The target is the FAD-binding FR-type domain of NADH-cytochrome b5 reductase 1 from Lodderomyces elongisporus.

Target sequence: DKFQKFPLISKTQVSHNSAIYRFGLPNPTDTLNLPIGQHISIGTIIDGKEVVRSYTPISLGDQQGHFDLLIKTYENGNISRHVAEKQVGDFVEIRGPKGFFTYT

Starting nanobody, numbered sequentially along the chain: QVQLVESGGGLVQAGGSLRLSCAASRRITYRDIIAWFRQAPGKEREFVAKIIIRSDTATYGDSVKGRFTISRDKGKNTVYLQMDSLKPEDTAVYYCAARDLFDPRLGEGGYDYWGQGTQVTVSS

Predicted complex (target, then binder):
């Protein structure tokens, strides 16, 4: 339940304001331990305050080496704009249920 | 630890092409980001292109999009920058750089390892 940093490894635009963001896991065989129906959260600090929003990965639970989020960017959406401003290779802070991933 | 050596620089007329090579001293792995930067006299170092090995994803600076292509040979320790439709403003020393995709210590946009640079001069 603590935020960990995951690198954005690709971004695929699917509409004018939506994209699939792919985040890498350190080893190509790594998987998330995220039970079906659970979500993860992206967080950041804006004006000295923590802002957090939840997402359900669109990648399958046995997907190795990465996980994917479909994010629609809203004009006044703090997290969606934060993520949209990231470049490939940048880190995004993400948390999930306890044990969803151990970053070594 | 990796040493990076650039080659392929030189003098070329505007509209021409050059291919730069960046040779790494060890195997390039799925943890690597390899990038090209350039620095013209009197200007700050400028991002040109990068490739994320894990996803084989390339990203380009706005001033070179559509003209430059970063690539690599799978199984080799070399990354290339194909530079087409060269302009006098592309004149610069071009540097190869590398970082670990999963190492947050560098912050965004930072690179641990740098080559010595290769001069590219584009004449009108």
């Amino acid at each position: 339940d603590k935020f960990q940093k995951f690198p954005l490894i690709s971004k695929t635009q699917v509409s004018h304001n939506s994209a699939i963001y792919r985040f890498g896991l350190p080893n190509p065989t790594d998987t998330l331990n995220l039970p079906i129906g659970q979500h993860i959260s992206i967080g950041t600090i804006i004006d000295g305050k923590e802002v957090v929003r939840s997402y359900t990965p669109i990648s399958l639970g046995d997907q190795q080496g990465h996980f994917d989020l479909l994010i629609k960017t809203y004009e006044n959406g703090n997290i969606s704009r934060h993520v949209a401003e990231k470049q490939v290779g940048d880190f995004v802070e993400i948390r999930g249920p306890k044990g969803f991933f151990t970053y070594t | 630890q990796v040493q990076l050596v650039e080659s392929g620089g030189g003098l070329v007329q505007a509209g021409g092409s050059l291919r730069l090579s960046c040779a790494a001293s060890r195997r390039i792995t799925y943890r690597d980001i390899i990038a090209w930067f350039r620095q013209a006299p009197g200007k700050e170092r400028e991002f040109v292109a990068k490739i994320i090995i894990r996803s084989d994803t390339a990203t380009y600076g706005d001033s070179v999009k559509g003209r430059f292509t970063i690539s690599r040979d799978k199984g080799k320790n070399t990354v290339y920058l194909q530079m087409d439709s060269l302009k006098p403003e592309d004149t610069a020393v071009y540097y190869c750089a590398a970082r670990d995709l999963f190492d947050p210590r560098l912050g965004e946009g930072g690179y641990d390892y740098w080559g010595q640079g290769t001069q590219v001069t584009v004449s009108s």

All structures and effects on binding described here are presumably reasonable guesses from a structure prediction model, and none has been measured.

What happens when the nanobody takes I52A in CDR2 and F102W in CDR3?

The modelled interface deteriorates sharply, and the starting design remains the reference. There, Ile52 rests against the target's Ile9 and Val88, while Phe102 fits against its Pro7, Gly24, Leu25 and Pro26. The candidate has no reliable placement on the target. Alanine may leave a gap and tryptophan may crowd its site, but their effects cannot be separated.

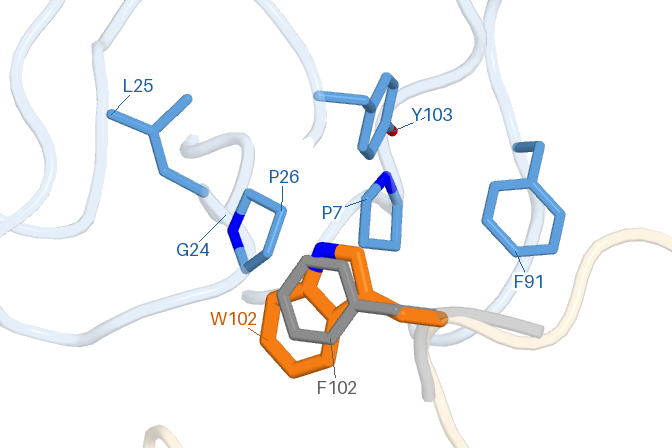
F102W beside Pro7, Gly24, Leu25 and Pro26, with the old side chain gray, the new one orange and the target's residues blue. Throughout, dashed lines are the polar contacts of just the one model drawn; the text counts only contacts that most of the models share.

How does S55I in CDR2 fare?

This candidate is predicted to bind much more weakly. Ser55 both touches the target's Ile9 and hydrogen-bonds to its backbone. Isoleucine keeps the touch but loses the bond, and the nanobody's Thr57 and Pro104 lose contact with the target's Val88 and Phe91, respectively. A small polar side chain seems to suit this spot better than extra hydrophobic bulk.

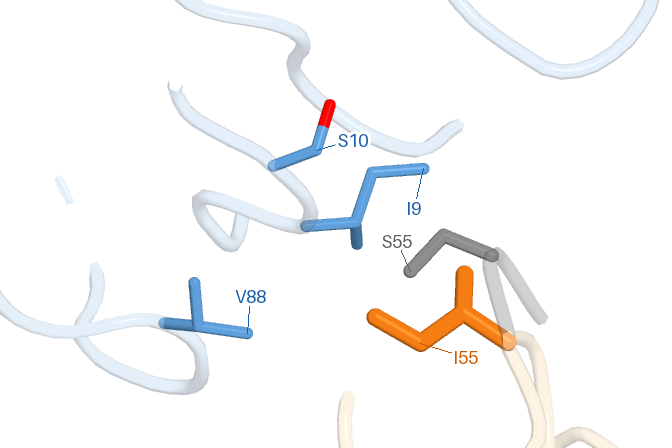
S55I with the target's Ile9, Ser10 and Val88.

What about I52L together with P104R in CDR3?

The modelled interface improves, and this candidate becomes the reference. Leu52 keeps the contacts with the target's Ile9 and Val88 and adds Gly89. Where Pro104 met only the target's Phe91, the longer arginine also reaches Lys5 and Tyr103. Elsewhere, the nanobody's Lys50 gains a hydrogen bond to the target's Gln87, and its Arg54 settles against Ile9. Broader coverage probably helps, though either mutation could be responsible.

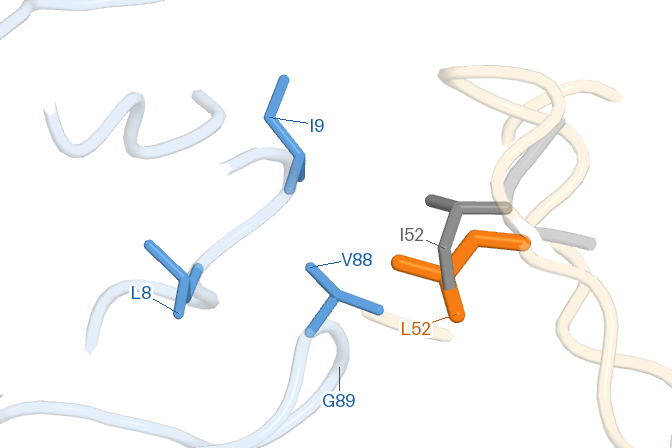
I52L with the target's Leu8, Ile9, Val88 and Gly89.

What comes of pairing L52F with L101A in CDR3?

The pair is computed to be strongly unfavorable. Phe52 meets the same target residues as leucine did, but Ala101 only grazes the target's Pro7 and Phe91, whereas Leu101 sat firmly against Pro7. A few contacts shift elsewhere. Lost hydrophobic packing at 101 is a plausible cause, although the bulkier ring at 52 may contribute.

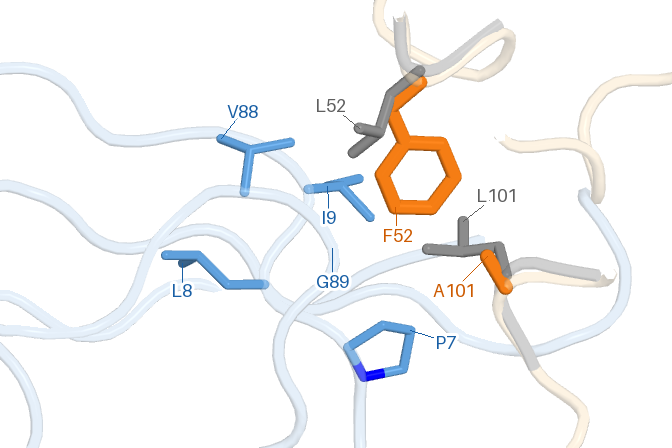
L52F and L101A with the target's Pro7, Ile9, Val88 and Gly89.

How does the nanobody respond to S55Q with E108Y in CDR3?

These mutations are expected to hurt. Gln55 loses serine's hydrogen bond to the backbone of the target's Ile9. Tyr108 still lies against the target's Asp90 and removes a pairing of like charges there, but it gives up glutamate's salt bridge to Lys86. The nanobody's Leu52 and Thr57 also lose some packing. Either missing polar interaction could matter.

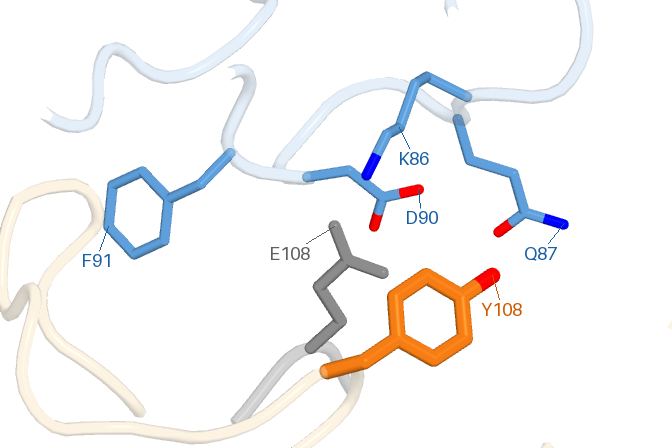
E108Y with the target's Lys86, Gln87, Asp90 and Phe91.

What does F102V do on its own?

It is predicted to be very harmful, leaving the nanobody without a dependable position on the target. Valine is hydrophobic, but probably too short to span the surface that phenylalanine covers, from the target's Pro7 across to Gly24, Leu25 and Pro26. This suggests that the ring is an anchor.

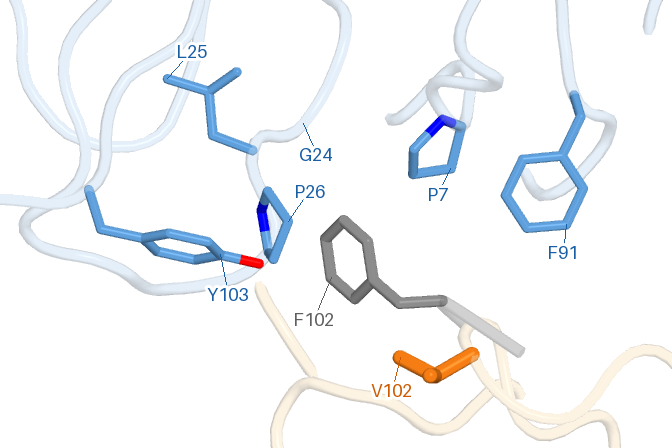
F102V with the target's Pro7, Gly24, Leu25 and Pro26.

And if CDR2 takes both L52F and T57Y?

The modelled interface deteriorates greatly. Tyr57 touches the target's Val88 as threonine did, but Phe52 loses Ile9. The nanobody's Lys50 loses its hydrogen bonds to the target's Gln87 and the Val88 backbone, and Ser55 loses its bond to Ile9. The two rings may hold the loop too far out for these bonds to form.

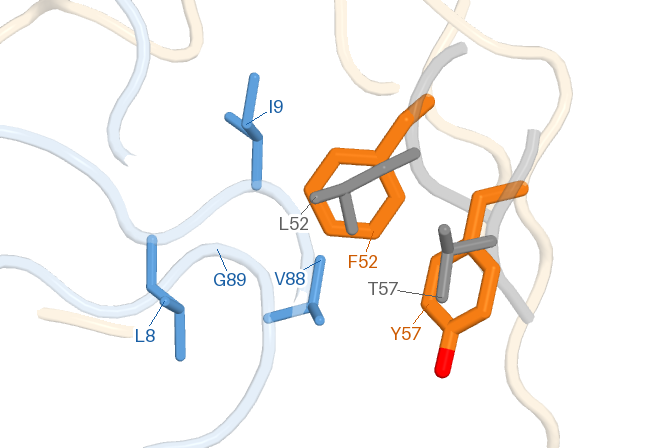
L52F and T57Y with the target's Ile9, Val88 and Gly89.

Where do T57P and F102Y lead?

The candidate is predicted to bind more weakly. Pro57 stays against the target's Val88, and Tyr102 keeps phenylalanine's contacts while adding a hydrogen bond to the backbone of the target's Leu25. The contacts do not explain the decline. Proline may strain CDR2, or burying the hydroxyl may cost more than its bond returns.

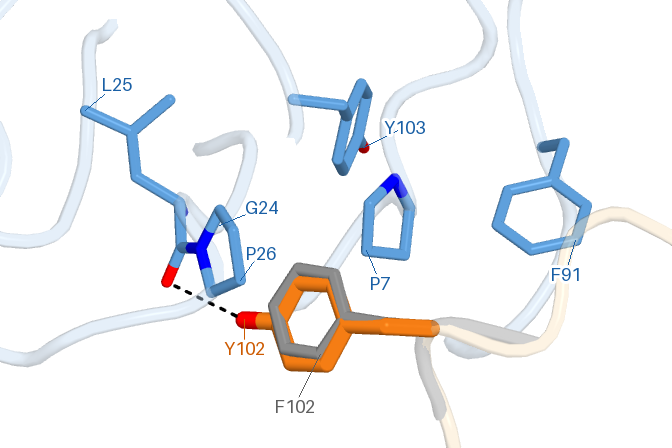
F102Y with the target's Pro7, Gly24, Leu25 and Pro26.

What is the effect of T57S?

It is predicted to be harmless but no real gain, so the reference keeps threonine. Ser57 holds the contact with the target's Val88 and shows a hydrogen bond to the Ile9 backbone. Threonine's extra methyl group appears dispensable.

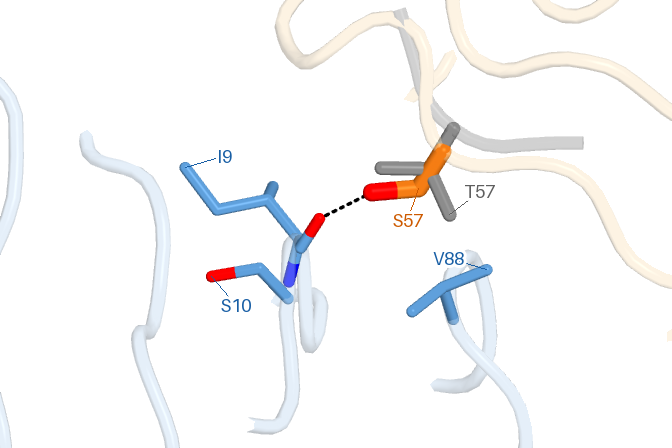
T57S with the target's Ile9, Ser10 and Val88.

How does Y30R in CDR1 combine with R104P?

The combination is computed to be unfavorable. Tyr30 lay against the target's Pro28, whereas Arg30 finds no lasting partner. Pro104 touches the target's Lys5 and Phe91 but falls short of Tyr103. Both positions give up contact, so this candidate alone cannot show which matters.

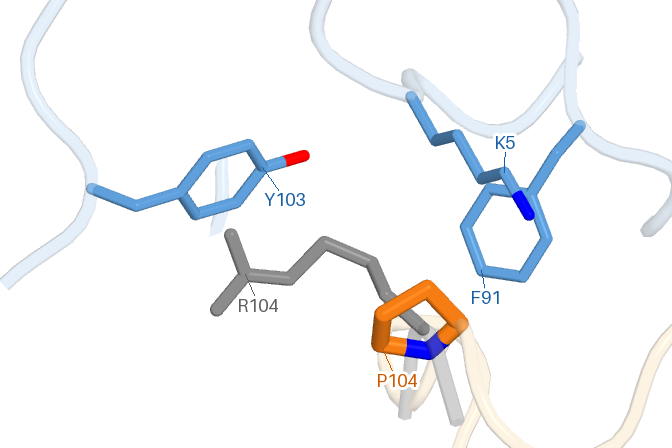
R104P, made alongside Y30R, with the target's Lys5, Phe91 and Tyr103.

What does R104P do by itself?

It is expected to hurt. Proline keeps only the target's Phe91, losing Lys5 and Tyr103, and the nanobody's Lys50 loses its bond to the target's Gln87. With the mutation isolated, the comparison favors arginine at 104, probably in part for its reach.

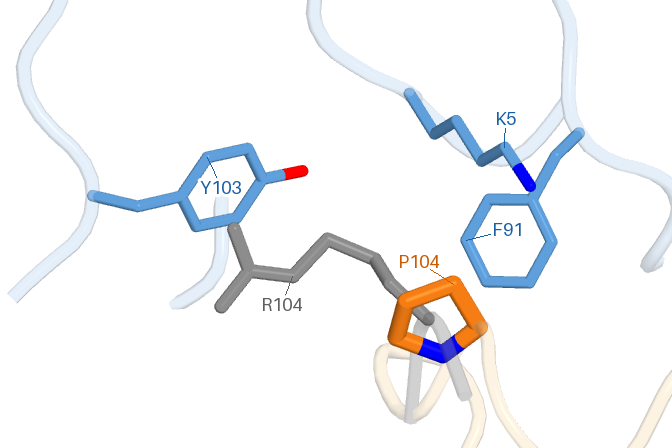
R104P with the target's Lys5, Phe91 and Tyr103.

What follows from R31S in CDR1 with R104E?

The modelled interface deteriorates. Ser31 gives up arginine's faint contact with the target's Pro26. Glu104 touches the target's Lys5 and Phe91 but misses Tyr103, and the bond from the nanobody's Lys50 to Gln87 disappears again. An opposite charge near Lys5 brings no evident reward, although the change at 31 clouds the comparison.

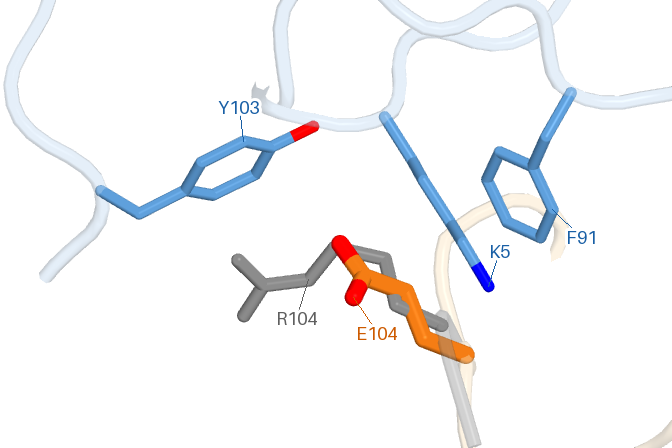
R104E with the target's Lys5, Phe91 and Tyr103.

How about S55L with L106E in CDR3?

Together they are predicted to be harmful. Leu55 touches the target's Ile9 without bonding to its backbone, as with isoleucine and glutamine. Position 106 swaps a glancing contact with the target's Phe91 for one with Lys5. The nanobody's Arg99 gains a hydrogen bond to the target's Gly89 backbone, but Leu52 slips from Gly89 and Glu108 from Asp90. The missing serine bond is again a likely contributor.

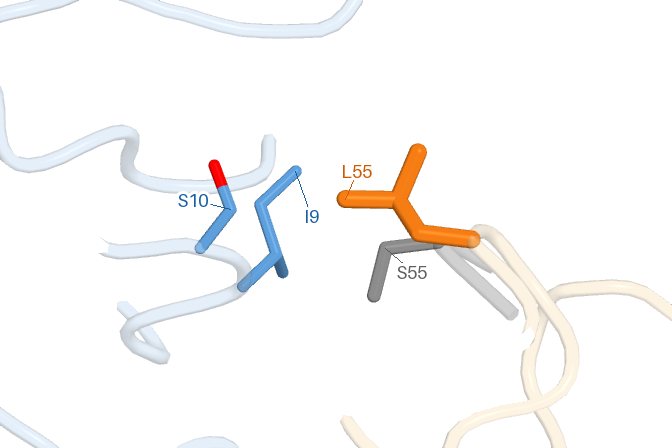
S55L with the target's Ile9 and Ser10.

What happens with L101H?

This mutation is computed to be highly unfavorable, and no convincing bound arrangement emerges. Leucine offered the target's Pro7 a nonpolar surface. Histidine's rigid, polar ring is probably a poor match in both shape and chemistry.

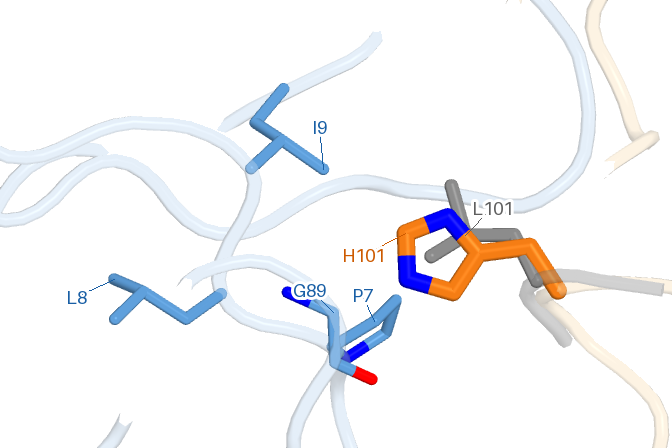
L101H with the target's Pro7, Leu8, Ile9 and Gly89.

And with L101T?

The candidate is predicted to bind more weakly. Thr101 still meets the target's Pro7, and the nanobody's Arg31 gains a hydrogen bond to the Pro26 backbone, but Leu52 loses the target's Gly89. A smaller, more polar side chain presumably fills this space less well than leucine.

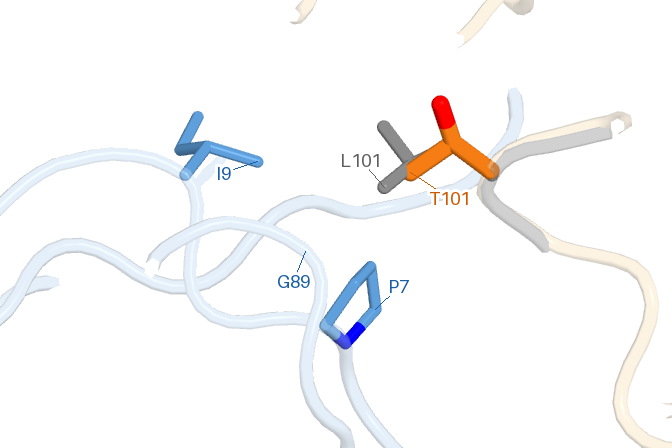
L101T with the target's Pro7, Ile9 and Gly89.

What does Y30R do without a partner mutation?

It is expected to help, and the candidate becomes the reference. Arg30 gives up tyrosine's contact with the target's Pro28 and makes no steady replacement, while the nanobody's Thr59 comes to rest against the target's Gln87. These contacts hardly explain the gain. The result does suggest that R104P caused the earlier pair's decline.

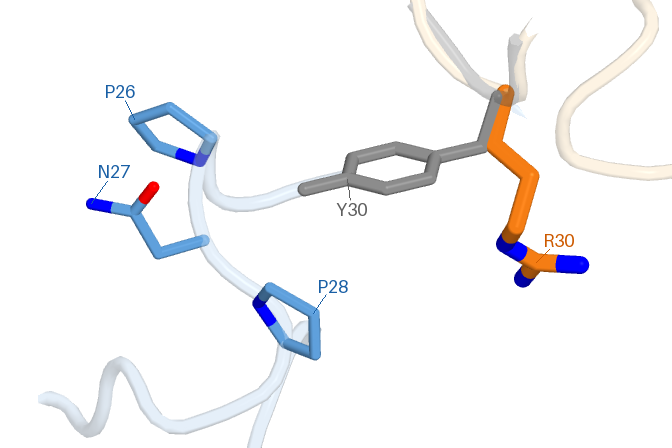
Y30R with the target's Pro26, Asn27 and Pro28.

What results from I33L in CDR1 with R54A in CDR2?

The modelled interface deteriorates severely. Leu33 loses isoleucine's light touch on the target's Gly89. Ala54 stays beside the target's Ile9 but cannot make arginine's hydrogen bonds to the Leu25 and Gly65 backbones. The nanobody's Arg30 moves in, bonding to the target's Leu25 and Pro26 backbones and lying against Pro28, while Thr59 leaves Gln87. Alanine may be too small, or Leu33 may disturb the loops.

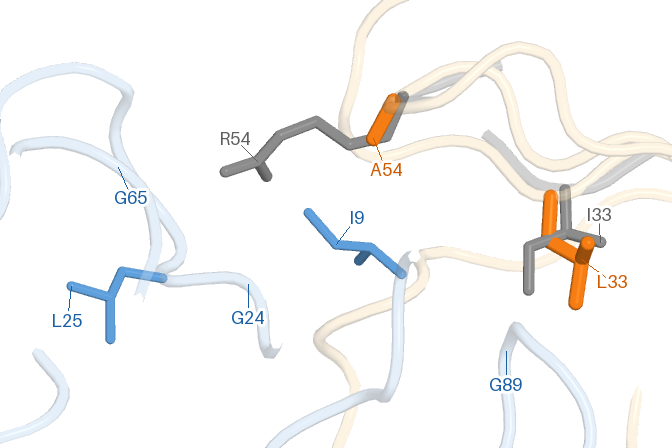
R54A and I33L with the target's Ile9, Leu25, Gly65 and Gly89.

How does R54I fare with D112K in CDR3?

This candidate is predicted to bind more tightly and becomes the reference. Ile54 also gives up the backbone bonds, and Arg30 again engages the target's Leu25, Pro26 and Pro28. The nanobody's Lys50 and Thr59 lose the target's Gln87. Arg54's bonds therefore look replaceable, and isoleucine may cover the target's Ile9 better than alanine does. Neither aspartate nor lysine at 112 has a steady target contact, but an indirect effect cannot be excluded.

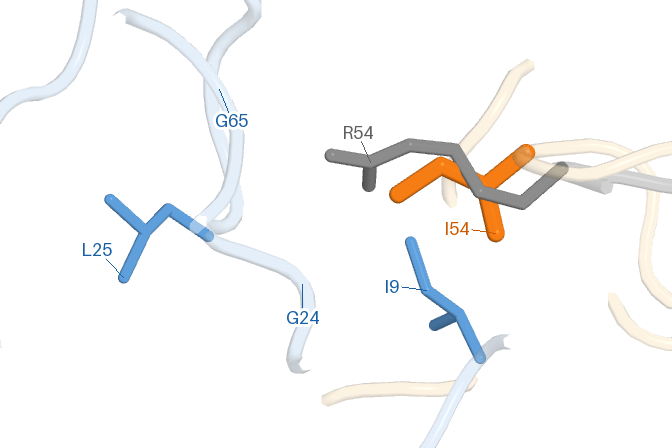
R54I with the target's Ile9, Gly24, Leu25 and Gly65.

What do F102Q and R104M bring?

They are predicted to be very harmful. Gln102 keeps the target's Pro7 and hydrogen-bonds to Tyr103, but abandons Gly24, Leu25 and Pro26. Met104 retains the target's Lys5 and Tyr103 while losing Phe91. The nanobody's Arg30 also loses its bonds to the target's Leu25, Pro26 and Gly65 backbones. Removing the ring may loosen this whole side of the interface, though methionine could share responsibility.

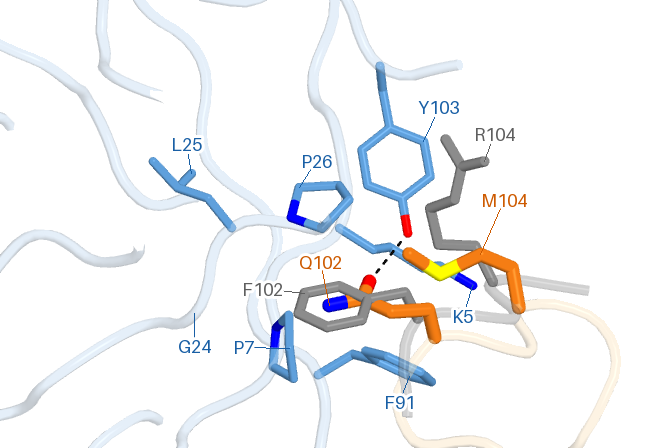
F102Q and R104M with the target's Lys5, Pro7, Leu25, Pro26, Phe91 and Tyr103.

Which design comes out best overall?

It is the one carrying Y30R, I52L, R54I, P104R and D112K. Its modelled interface is confidently placed and greatly improved over the start.

Its sequence is: QVQLVESGGGLVQAGGSLRLSCAASRRITRRDIIAWFRQAPGKEREFVAKILIISDTATYGDSVKGRFTISRDKGKNTVYLQMDSLKPEDTAVYYCAARDLFDRRLGEGGYKYWGQGTQVTVSS

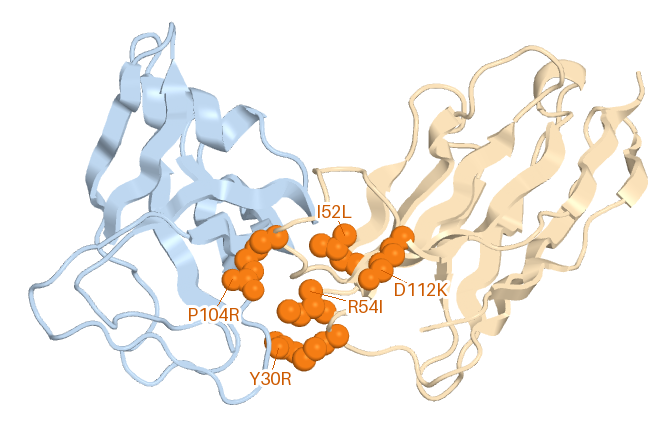
The whole final complex, with the target pale blue, the nanobody pale orange and side chains that differ from the start as orange spheres.

So what does this target want from a binder?

The predictions favor close hydrophobic packing edged by hydrogen bonds to the target's backbone. In CDR3, they favor Phe102 across the target's Pro7 and Gly24 to Pro26, Leu101 against Pro7, and Arg104 reaching Lys5, Phe91 and Tyr103. Glu108 supplies a salt bridge to the target's Lys86, though its worth is never tested alone.

In CDR2, the best design sets Leu52 and Ile54 against the target's Ile9, while Lys50 bonds to the Val88 backbone. Position 55 favors serine for its bond to the Ile9 backbone, and 57 accepts threonine or serine. In CDR1, arginine is favored at 30, and once Arg54 is gone it can bond to the target's backbone at Leu25 to Asn27 and at Gly65.

The predictions argue against shrinking the side chain at 102, smaller or polar residues at 101, bulk at 55 and proline at 104. Aromatic rings at 52 and 57 also look risky, although they appear only in paired mutations.